User: I have a target and a starting binder, and I want to learn what makes a design better here.
Target, a bacterial HIT family hydrolase: MEYQPDNIFAKILRNEAPSYKIYEDDATYVMMDIMPESRGHLLVLPKEGAVNIFDISDEAIAACAKTCKKIAPALMKATKADGLIISQFNHAPAGQTVFHLHCHLVPVYEGQSRQSHGRVAADADELQALAKEIASYIE
Starting binder, an 83-residue minibinder: MTLNEKNRLLLEKLREGVREAAKGREEFSLKELAEIAEDALEEALEEYPDDPEIQRLARAALKFPSGALHEARGFFVEIKAEQ

Predicted complex (target, then binder):
Amino acid sequence: MEYQPDNIFAKILRNEAPSYKIYEDDATYVMMDIMPESRGHLLVLPKEGAVNIFDISDEAIAACAKTCKKIAPALMKATKADGLIISQFNHAPAGQTVFHLHCHLVPVYEGQSRQSHGRVAADADELQALAKEIASYIE
Amino acid sequence: MTLNEKNRLLLEKLREGVREAAKGREEFSLKELAEIAEDALEEALEEYPDDPEIQRLARAALKFPSGALHEARGFFVEIKAEQ
């Protein structure tokens, strides 16, 4: 698969589609997942147009890792989560469905087995409020 | 068709599903958009029963539906801007 610049994440990076933005720098963009695996599920996107791990530059993937590290404390503070999963999927069989590389930050809460059983589309007002709270803790 | 062209075909099914559902509607919740996206992907599975790559792409999008929801929301905004 070759990188296609008309994917939704590329459109978001060009400000051609809406998102619940949390953070942006010259290399990366952070937003809420609108169908979260758990409350506070974030996406970290490189601004570099790459499909996945196999075609991204060393510099861009390193920037994603640094942004994950930068955002994680703010995310944990806002959500009061007990743990955090960071993951990145490559190709459809592994769970990649948008072909612009993105890292998932997924909060984990002890005793919330119902939220781990399936994905449900989030409420827009709740996403907006949570995005603002997470952003307020980013240093 | 290439894998890129097959993925684009799925995205077009998604866009047309959103366009049809948007007739006579001014807004959708994220939950409603997710249902529209699911229906479009299921239709693609039925239309291309013998294409293993389309089956794989559509089934992945149904199993991990966040991407399709992001796409559908983007399409809804674009479609309303055209009207």
Where does the binder sit, and how far can I trust the picture?

Reply: It covers a mixed surface. The target offers a greasy patch around Ile8, Phe9, Ile34 and Met35, a loop with Pro18 and Tyr20, a second area around Ala92, Gly95 and Phe99, and charged residues such as Asp6 and Lys11. The binder meets these mainly with helices 1, 3 and 4. Its Leu69 and His70 lie against the greasy patch, Arg73 reaches Pro18, Arg8 pairs with Asp6, and Glu78 pairs with Lys11. Both the structures and the binding outcomes here are computed from models of the complex, not measured, so whether any design really binds is unknown.

User: Trial 1 is Glu71→Tyr, on helix 4 of the binder. Glu71 touches the target's Ile8 and hydrogen-bonds to its backbone. What happens?

Reply: The mutation is predicted to impair binding, so the starting design stays the baseline. Tyr71 keeps the hydrogen bond to the Ile8 backbone and adds contact with the target's Asn7, while the binder's Asn4 loses its contact with Met1. That small loss hardly seems enough to explain the result, and the contacts offer no clearer reason.

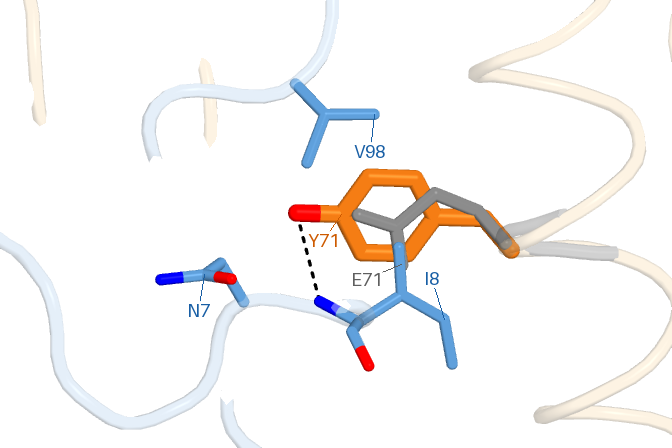
Close-up of Glu71→Tyr on the binder, with the old side chain in gray, the new one in orange and the target's Asn7, Ile8 and Val98 in blue. Each close-up shows one of several predicted models, with close polar atoms joined by dashes; a bond that most other predictions lack is treated as absent in the text.

User: Trial 2 goes back to Glu71 and combines Leu3→Ile/Arg73→Trp/Val77→Ala. Leu3 rests on the target's Met1, and the other two lie near Pro18. How does the set fare?

Reply: Predicted binding is unchanged, and the baseline stays. Ile3 still meets Met1, and Ala77 still meets Pro18. Trp73 gives up Arg73's hydrogen bond to the Pro18 backbone but spreads over Pro18, Ser19, Tyr20 and Ile34. Glu71 also loses its hydrogen bond to Ile8. Perhaps the broad aromatic surface makes up for the lost polar contacts, though the set can't show that.

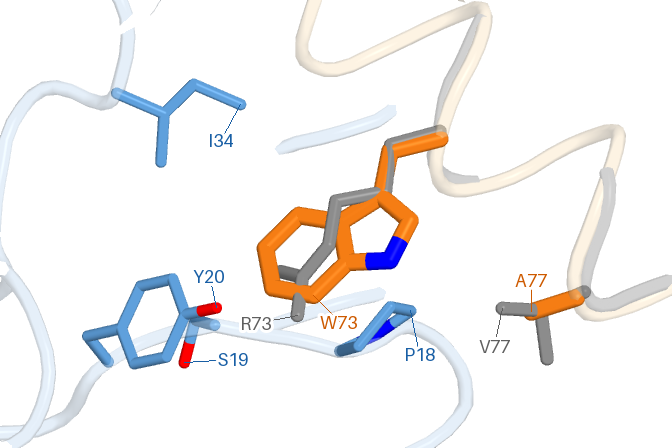
Close-up of Arg73→Trp and Val77→Ala on the binder, near the target's Pro18, Ser19, Tyr20 and Ile34.

User: Trial 3 is Asn7→Gln/Leu30→Phe/Ala72→Ile/Phe76→Met. Asn7 touches the target's Phe99, Leu30 touches Ile34 and Ala124, and the last two have no steady target contact. What is the outcome?

Reply: This set underperforms the baseline in silico and is dropped. Gln7 adds contact with Met1 and Phe30 adds Tyr20, yet the binder's Leu69 loses Ala121 and Arg73 loses Tyr20. A bulkier Phe30 may disturb its neighbors, but four mutations arrive together and none can be singled out.

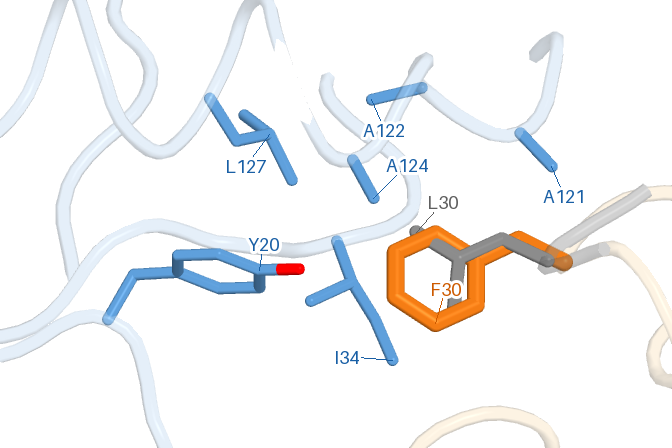
Close-up of Leu30→Phe on the binder, near the target's Tyr20, Ile34, Ala121, Ala122, Ala124 and Leu127.

User: Trial 4 is Asn7→Phe/Arg56→Ile/Ala60→His/Glu78→Ser. On helix 3, Arg56 rests on the target's Pro93 and Ala60 on Ala92. Glu78, on helix 4, forms a salt bridge with Lys11. Does this help?

Reply: Predicted binding is greatly reduced, and the baseline holds. The model doesn't settle on a reliable placement for this variant, so its new contacts can't be read. One likely cost is at position 78, since serine has no charge to pair with Lys11, but the share of each mutation is unknown.

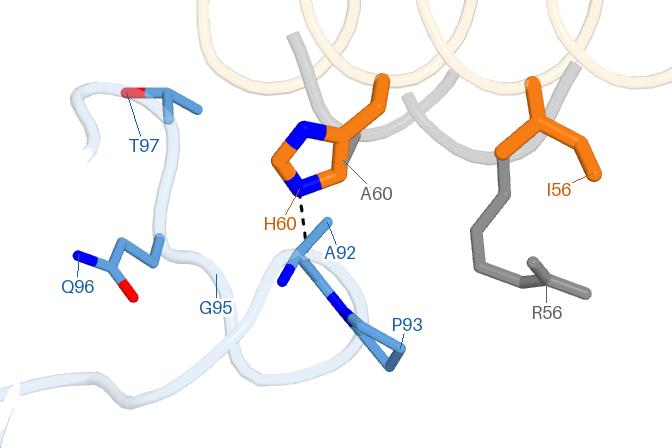
Close-up of Ala60→His and Arg56→Ile on the binder, near the target's Ala92, Pro93, Gly95, Gln96 and Thr97.

User: Trial 5 is Lys63→Arg/Glu71→Tyr/Arg73→Gln. Lys63 has no steady contact, and Tyr71 is the mutation from Trial 1, now in company. What do the predictions say?

Reply: The trio is predicted to improve binding, and all three mutations are carried into a new baseline. Tyr71 keeps its hydrogen bond to the Ile8 backbone and touches Asn7, Ile8 and Val98. Gln73 is reduced to contact with Pro18 alone, and Arg63 has no steady contact. Elsewhere, the binder's Ala34 gains Met35 and Phe64 gains Phe89. Because Tyr71 alone scored worse, its value seems to depend on its surroundings, but the trial doesn't show which partner matters.

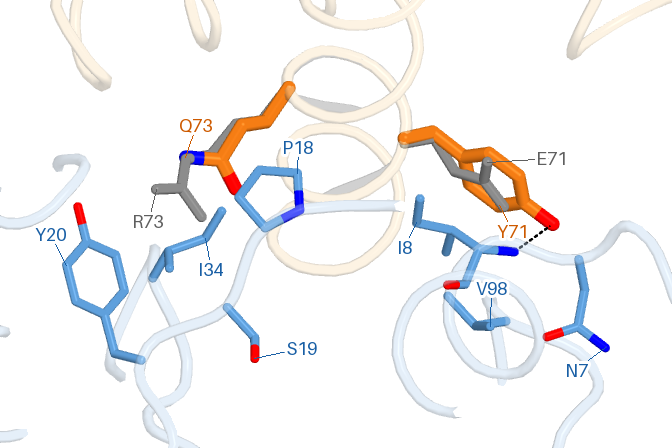
Close-up of Glu71→Tyr and Arg73→Gln on the binder, near the target's Asn7, Ile8, Pro18, Ser19, Tyr20, Ile34 and Val98.

User: Trial 6 is a single mutation, Phe64→Tyr, in the loop before helix 4. Phe64 touches the target's Phe89 and Gly95. Does the added hydroxyl matter?

Reply: Not noticeably: predicted binding is unchanged, and Phe64 stays in the baseline. Tyr64 keeps both contacts, although Tyr71 loses its touch on Val98. The likely reason is that both side chains offer a similar aromatic ring.

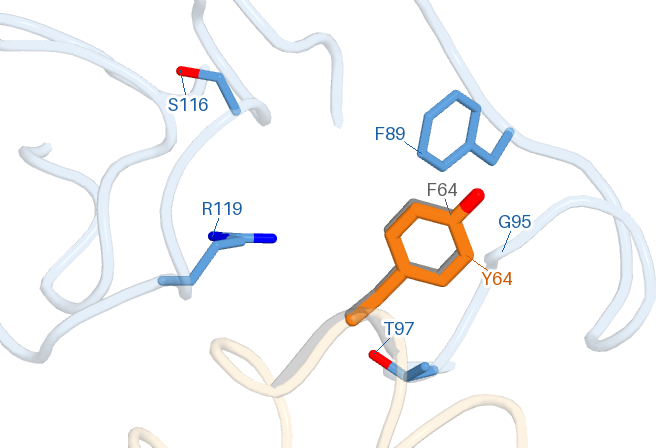
Close-up of Phe64→Tyr on the binder, near the target's Phe89, Gly95, Thr97, Ser116 and Arg119.

User: Trial 7 is Leu57→Pro/Ala60→Thr/Leu69→Tyr. Leu57, on helix 3, touches the target's Phe99, and Leu69, on helix 4, touches Ile34, Met35 and Ala121. What follows?

Reply: The combination is predicted to impair binding severely, so the baseline is kept. Pro57 loses Phe99, while Thr60 keeps Ala92 and adds Gly95, and Tyr69 keeps all of Leu69's contacts. Helix 1 also suffers, with Asn4 losing Met1 and Asn7 losing Phe99. Proline fits poorly inside a helix, which makes Pro57 a plausible culprit, though not an isolated one.

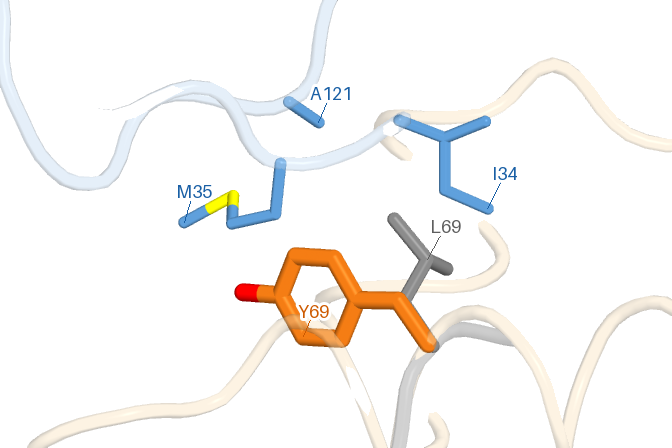
Close-up of Leu69→Tyr on the binder, near the target's Ile34, Met35 and Ala121.

User: Trial 8 is Asn4→Phe/Phe64→Tyr/Tyr71→Phe. Asn4, on helix 1, touches the target's Met1, Glu2 and Gln4 and hydrogen-bonds to the Glu2 backbone. What now?

Reply: It falls far below the baseline in predicted binding, and none of it is kept. Phe4 retains only Gln4, Phe71 loses Val98 and the hydrogen bond to Ile8, and Tyr64 loses Phe89. Phenylalanine's side chain cannot hydrogen-bond, so two such links disappear together. Phe64→Tyr alone made no difference in Trial 6, which points suspicion toward the other two.

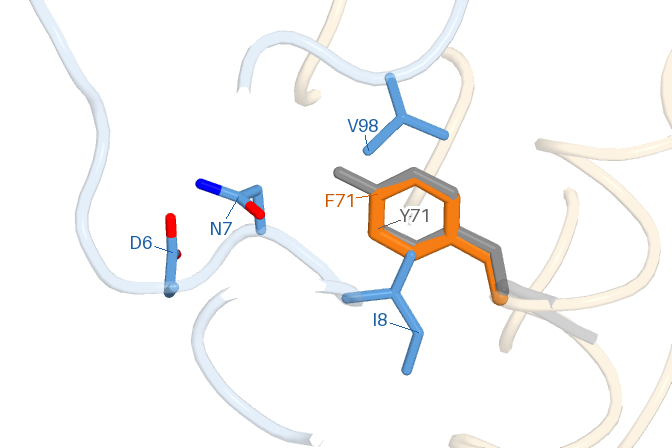
Close-up of Tyr71→Phe on the binder, near the target's Asp6, Asn7, Ile8 and Val98.

User: Trial 9 is Arg56→Lys/Ser66→Ala/Leu69→Glu/Tyr71→Gln. Ser66 hydrogen-bonds to the target's Asp33 and touches Met35. How does it come out?

Reply: Predicted binding drops sharply, and the baseline is unchanged. Again the model gives no dependable placement, so there are no new contacts to compare. A plausible problem is Glu69, which would bring a charge to a spot where leucine meets the greasy Ile34, Met35 and Ala121. The other three mutations could contribute too.

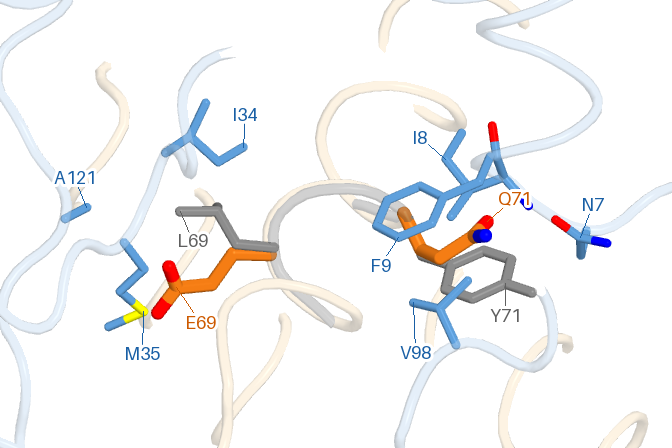
Tyr71→Gln and Leu69→Glu on the binder, laid onto the earlier design's pose, near the target's Asn7, Ile8, Phe9, Ile34, Met35, Val98 and Ala121.

User: Trial 10 is His70→Phe alone. His70, on helix 4, touches the target's Ile8, Phe9 and Ile34. Which way does it go?

Reply: It outperforms the baseline in silico, so Phe70 is carried forward. The new ring keeps the three old contacts and adds Ile12, Met31, Asp33 and Leu43, at the cost of Ala34's contact with Met35. Phenylalanine is less polar than histidine, which probably suits this greasy pocket better. As a lone mutation, it earns the credit itself.

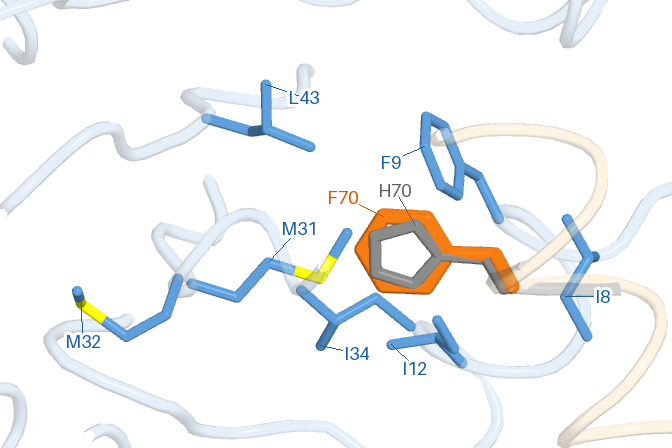
Close-up of His70→Phe on the binder, near the target's Ile8, Phe9, Ile12, Met31, Met32, Ile34 and Leu43.

User: Trial 11 is Asn4→Met/Asn7→Val/Phe64→Thr/Gly74→Val. Gly74, on helix 4, lies at the edge of contact with the target's Ile8 and Ala17. What is predicted?

Reply: A large loss of binding, so the baseline remains. Met4 drops Met1 and the hydrogen bond to the Glu2 backbone. Val7 makes only slight contact with Met1 and Phe99, and Thr64 loses Phe89 and hardly meets Gly95. Val74 does settle against Ile8 and Ala17, but that doesn't rescue the set. Losing an aromatic ring at 64 and a polar group at 4 may both count.

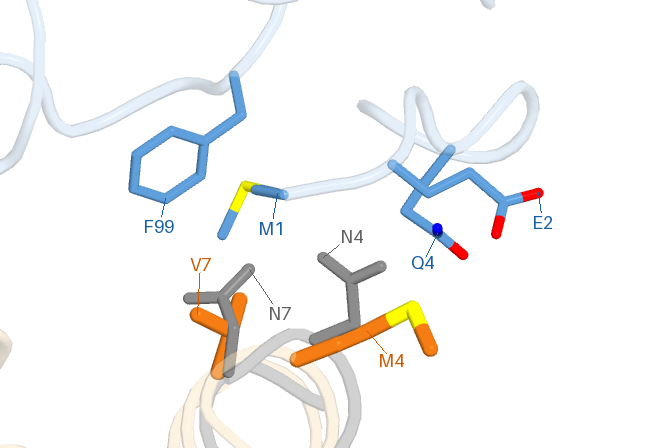
Close-up of Asn4→Met and Asn7→Val on the binder, near the target's Met1, Glu2, Gln4 and Phe99.

User: Trial 12 is Arg63→Lys/Phe70→His/Tyr71→Asn. In this baseline, Arg63 touches the target's His117 and hydrogen-bonds to it through its own backbone. Where does this land?

Reply: Far below the baseline in predicted binding, and it is set aside. His70 shrinks back to Ile8, Phe9 and Ile34. Asn71 keeps only Ile8, without the hydrogen bond or Asn7, and Lys63's backbone bonds to Arg119 instead. The return of the more polar histidine likely hurts, in line with Trial 10, but it doesn't account for the whole drop on its own evidence.

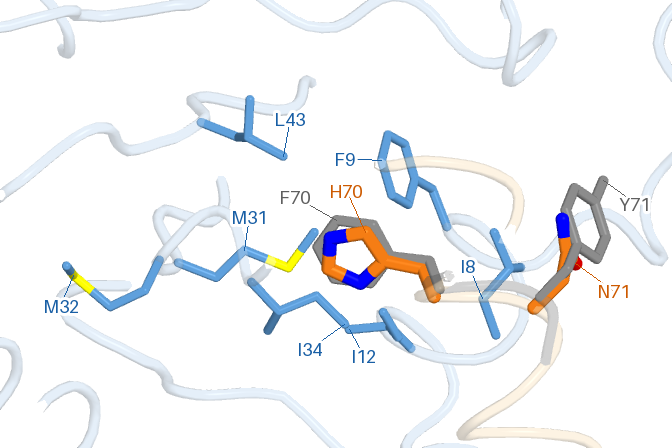
Close-up of Phe70→His and Tyr71→Asn on the binder, near the target's Ile8, Phe9, Ile12, Met31, Met32, Ile34 and Leu43.

User: Trial 13 is Ile36→Val/Arg56→Thr/Phe64→Tyr/Gln73→Trp. Ile36, on helix 2, has no steady target contact. Does the group change anything?

Reply: Yes, it is predicted to improve binding, and all four mutations join the baseline. Trp73 extends from Pro18 to Ser19, Tyr20 and Ile34, Thr56 adds Ala92 to Pro93, and Tyr64 keeps Phe89 and Gly95. The binder's Asn7 also gains Met1. Trp73's large aromatic surface is a reasonable explanation, but the gain belongs to the group.

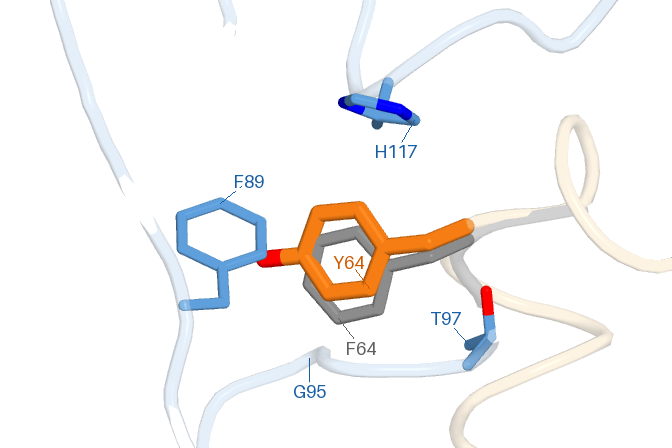
Close-up of Phe64→Tyr on the binder, near the target's Phe89, Gly95, Thr97 and His117.

User: Trial 14 is Ala61→Glu/Pro65→Lys/Glu78→Ala. Ala61 is only at the fringe of the target's Thr97, and Pro65 touches Met35 and Gly118. What is the verdict?

Reply: Predicted binding is reduced, and the baseline stands. Glu61 makes firmer contact with Thr97, but Lys65 loses Gly118, Tyr64 loses Phe89, and Ala78 loses the salt bridge to Lys11. The missing charge at 78 is a likely contributor, though not a separated one.

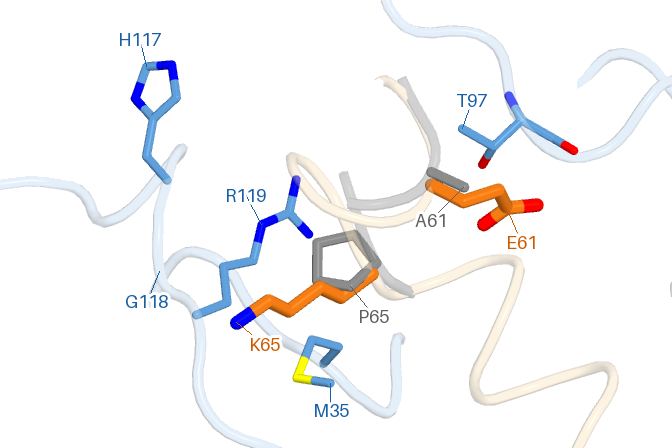
Close-up of Pro65→Lys and Ala61→Glu on the binder, near the target's Met35, Thr97, His117, Gly118 and Arg119.

User: Trial 15 is Leu57→Met/Ala61→Ser/Val77→Gly. Val77 touches the target's Pro18. Is there any effect?

Reply: None to speak of: predicted binding is unchanged, and the baseline keeps its own residues. Met57 still meets Phe99, probably because it too is greasy and flexible enough to fit. Ser61 remains marginal, and Gly77 gives up Pro18 without a visible penalty for the set.

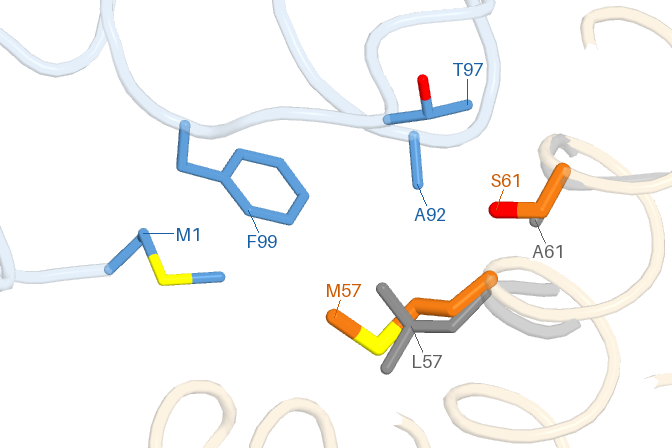
Close-up of Leu57→Met and Ala61→Ser on the binder, near the target's Met1, Ala92, Thr97 and Phe99.

User: Trial 16 is Tyr64→Trp/Phe70→Leu/Glu78→Gly. What does this do to the three contacts?

Reply: The set underperforms the baseline in silico and isn't adopted. Trp64 loses Phe89, Leu70 loses Ile12, Asp33 and Leu43, and Gly78 loses the salt bridge to Lys11. Leucine is greasy but lacks phenylalanine's ring, which may explain its smaller reach. The three effects can't be separated.

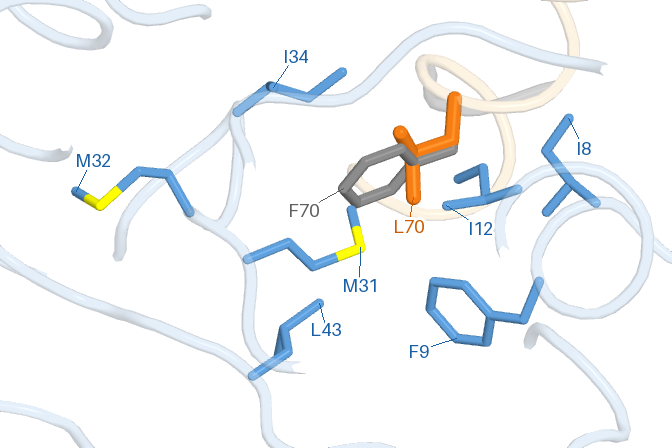
Close-up of Phe70→Leu on the binder, near the target's Ile8, Phe9, Ile12, Met31, Met32, Ile34 and Leu43.

User: Which design is best overall, then?

Reply: The baseline set in Trial 13, which is predicted to bind far better than the start. It carries Val36, Thr56, Arg63, Tyr64, Phe70, Tyr71 and Trp73.
Best design: MTLNEKNRLLLEKLREGVREAAKGREEFSLKELAEVAEDALEEALEEYPDDPEIQTLARAALRYPSGALFYAWGFFVEIKAEQ

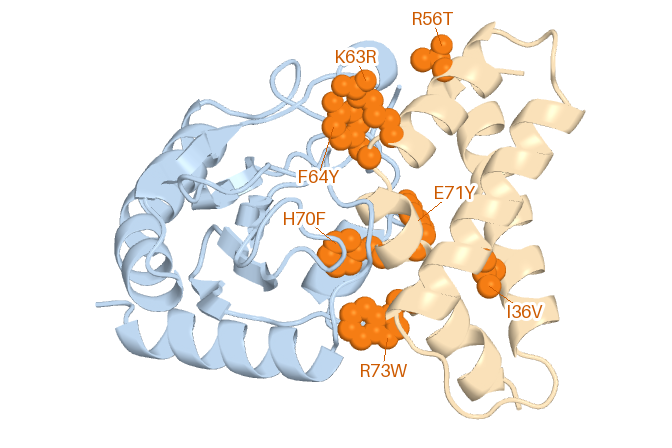
The whole final complex, with the target in pale blue, the binder in pale orange and the side chains that differ from the start as orange spheres.

User: So what does this target want from a binder?

Reply: Above all, the predictions favor a greasy aromatic at binder position 70, facing Ile8, Phe9, Ile12, Met31 and Leu43. Phenylalanine beats histidine there in a clean comparison, and leucine appears only in a set that does worse. Next to it, Leu69 suits Ile34, Met35 and Ala121, and a charge there looks unwise.

Position 71 is subtler. Tyrosine is worse alone in the starting design but part of an improved set later, and every set that then replaces it does far worse. Keeping its hydrogen bond to Ile8 seems sensible. At 73, tryptophan covers the Pro18 to Tyr20 loop well, though its benefit shows only in company.

At the edges, the predictions favor keeping Asn4 for the Glu2 backbone and an acid at 78 for Lys11, since every set that removes either one does worse. Position 64 accepts phenylalanine or tyrosine, and position 57 wants a greasy residue such as leucine or methionine, not proline. Position 77 looks forgiving. Most of these lessons come from grouped mutations, so single changes at 4, 71, 73 and 78 would be the most informative to model next.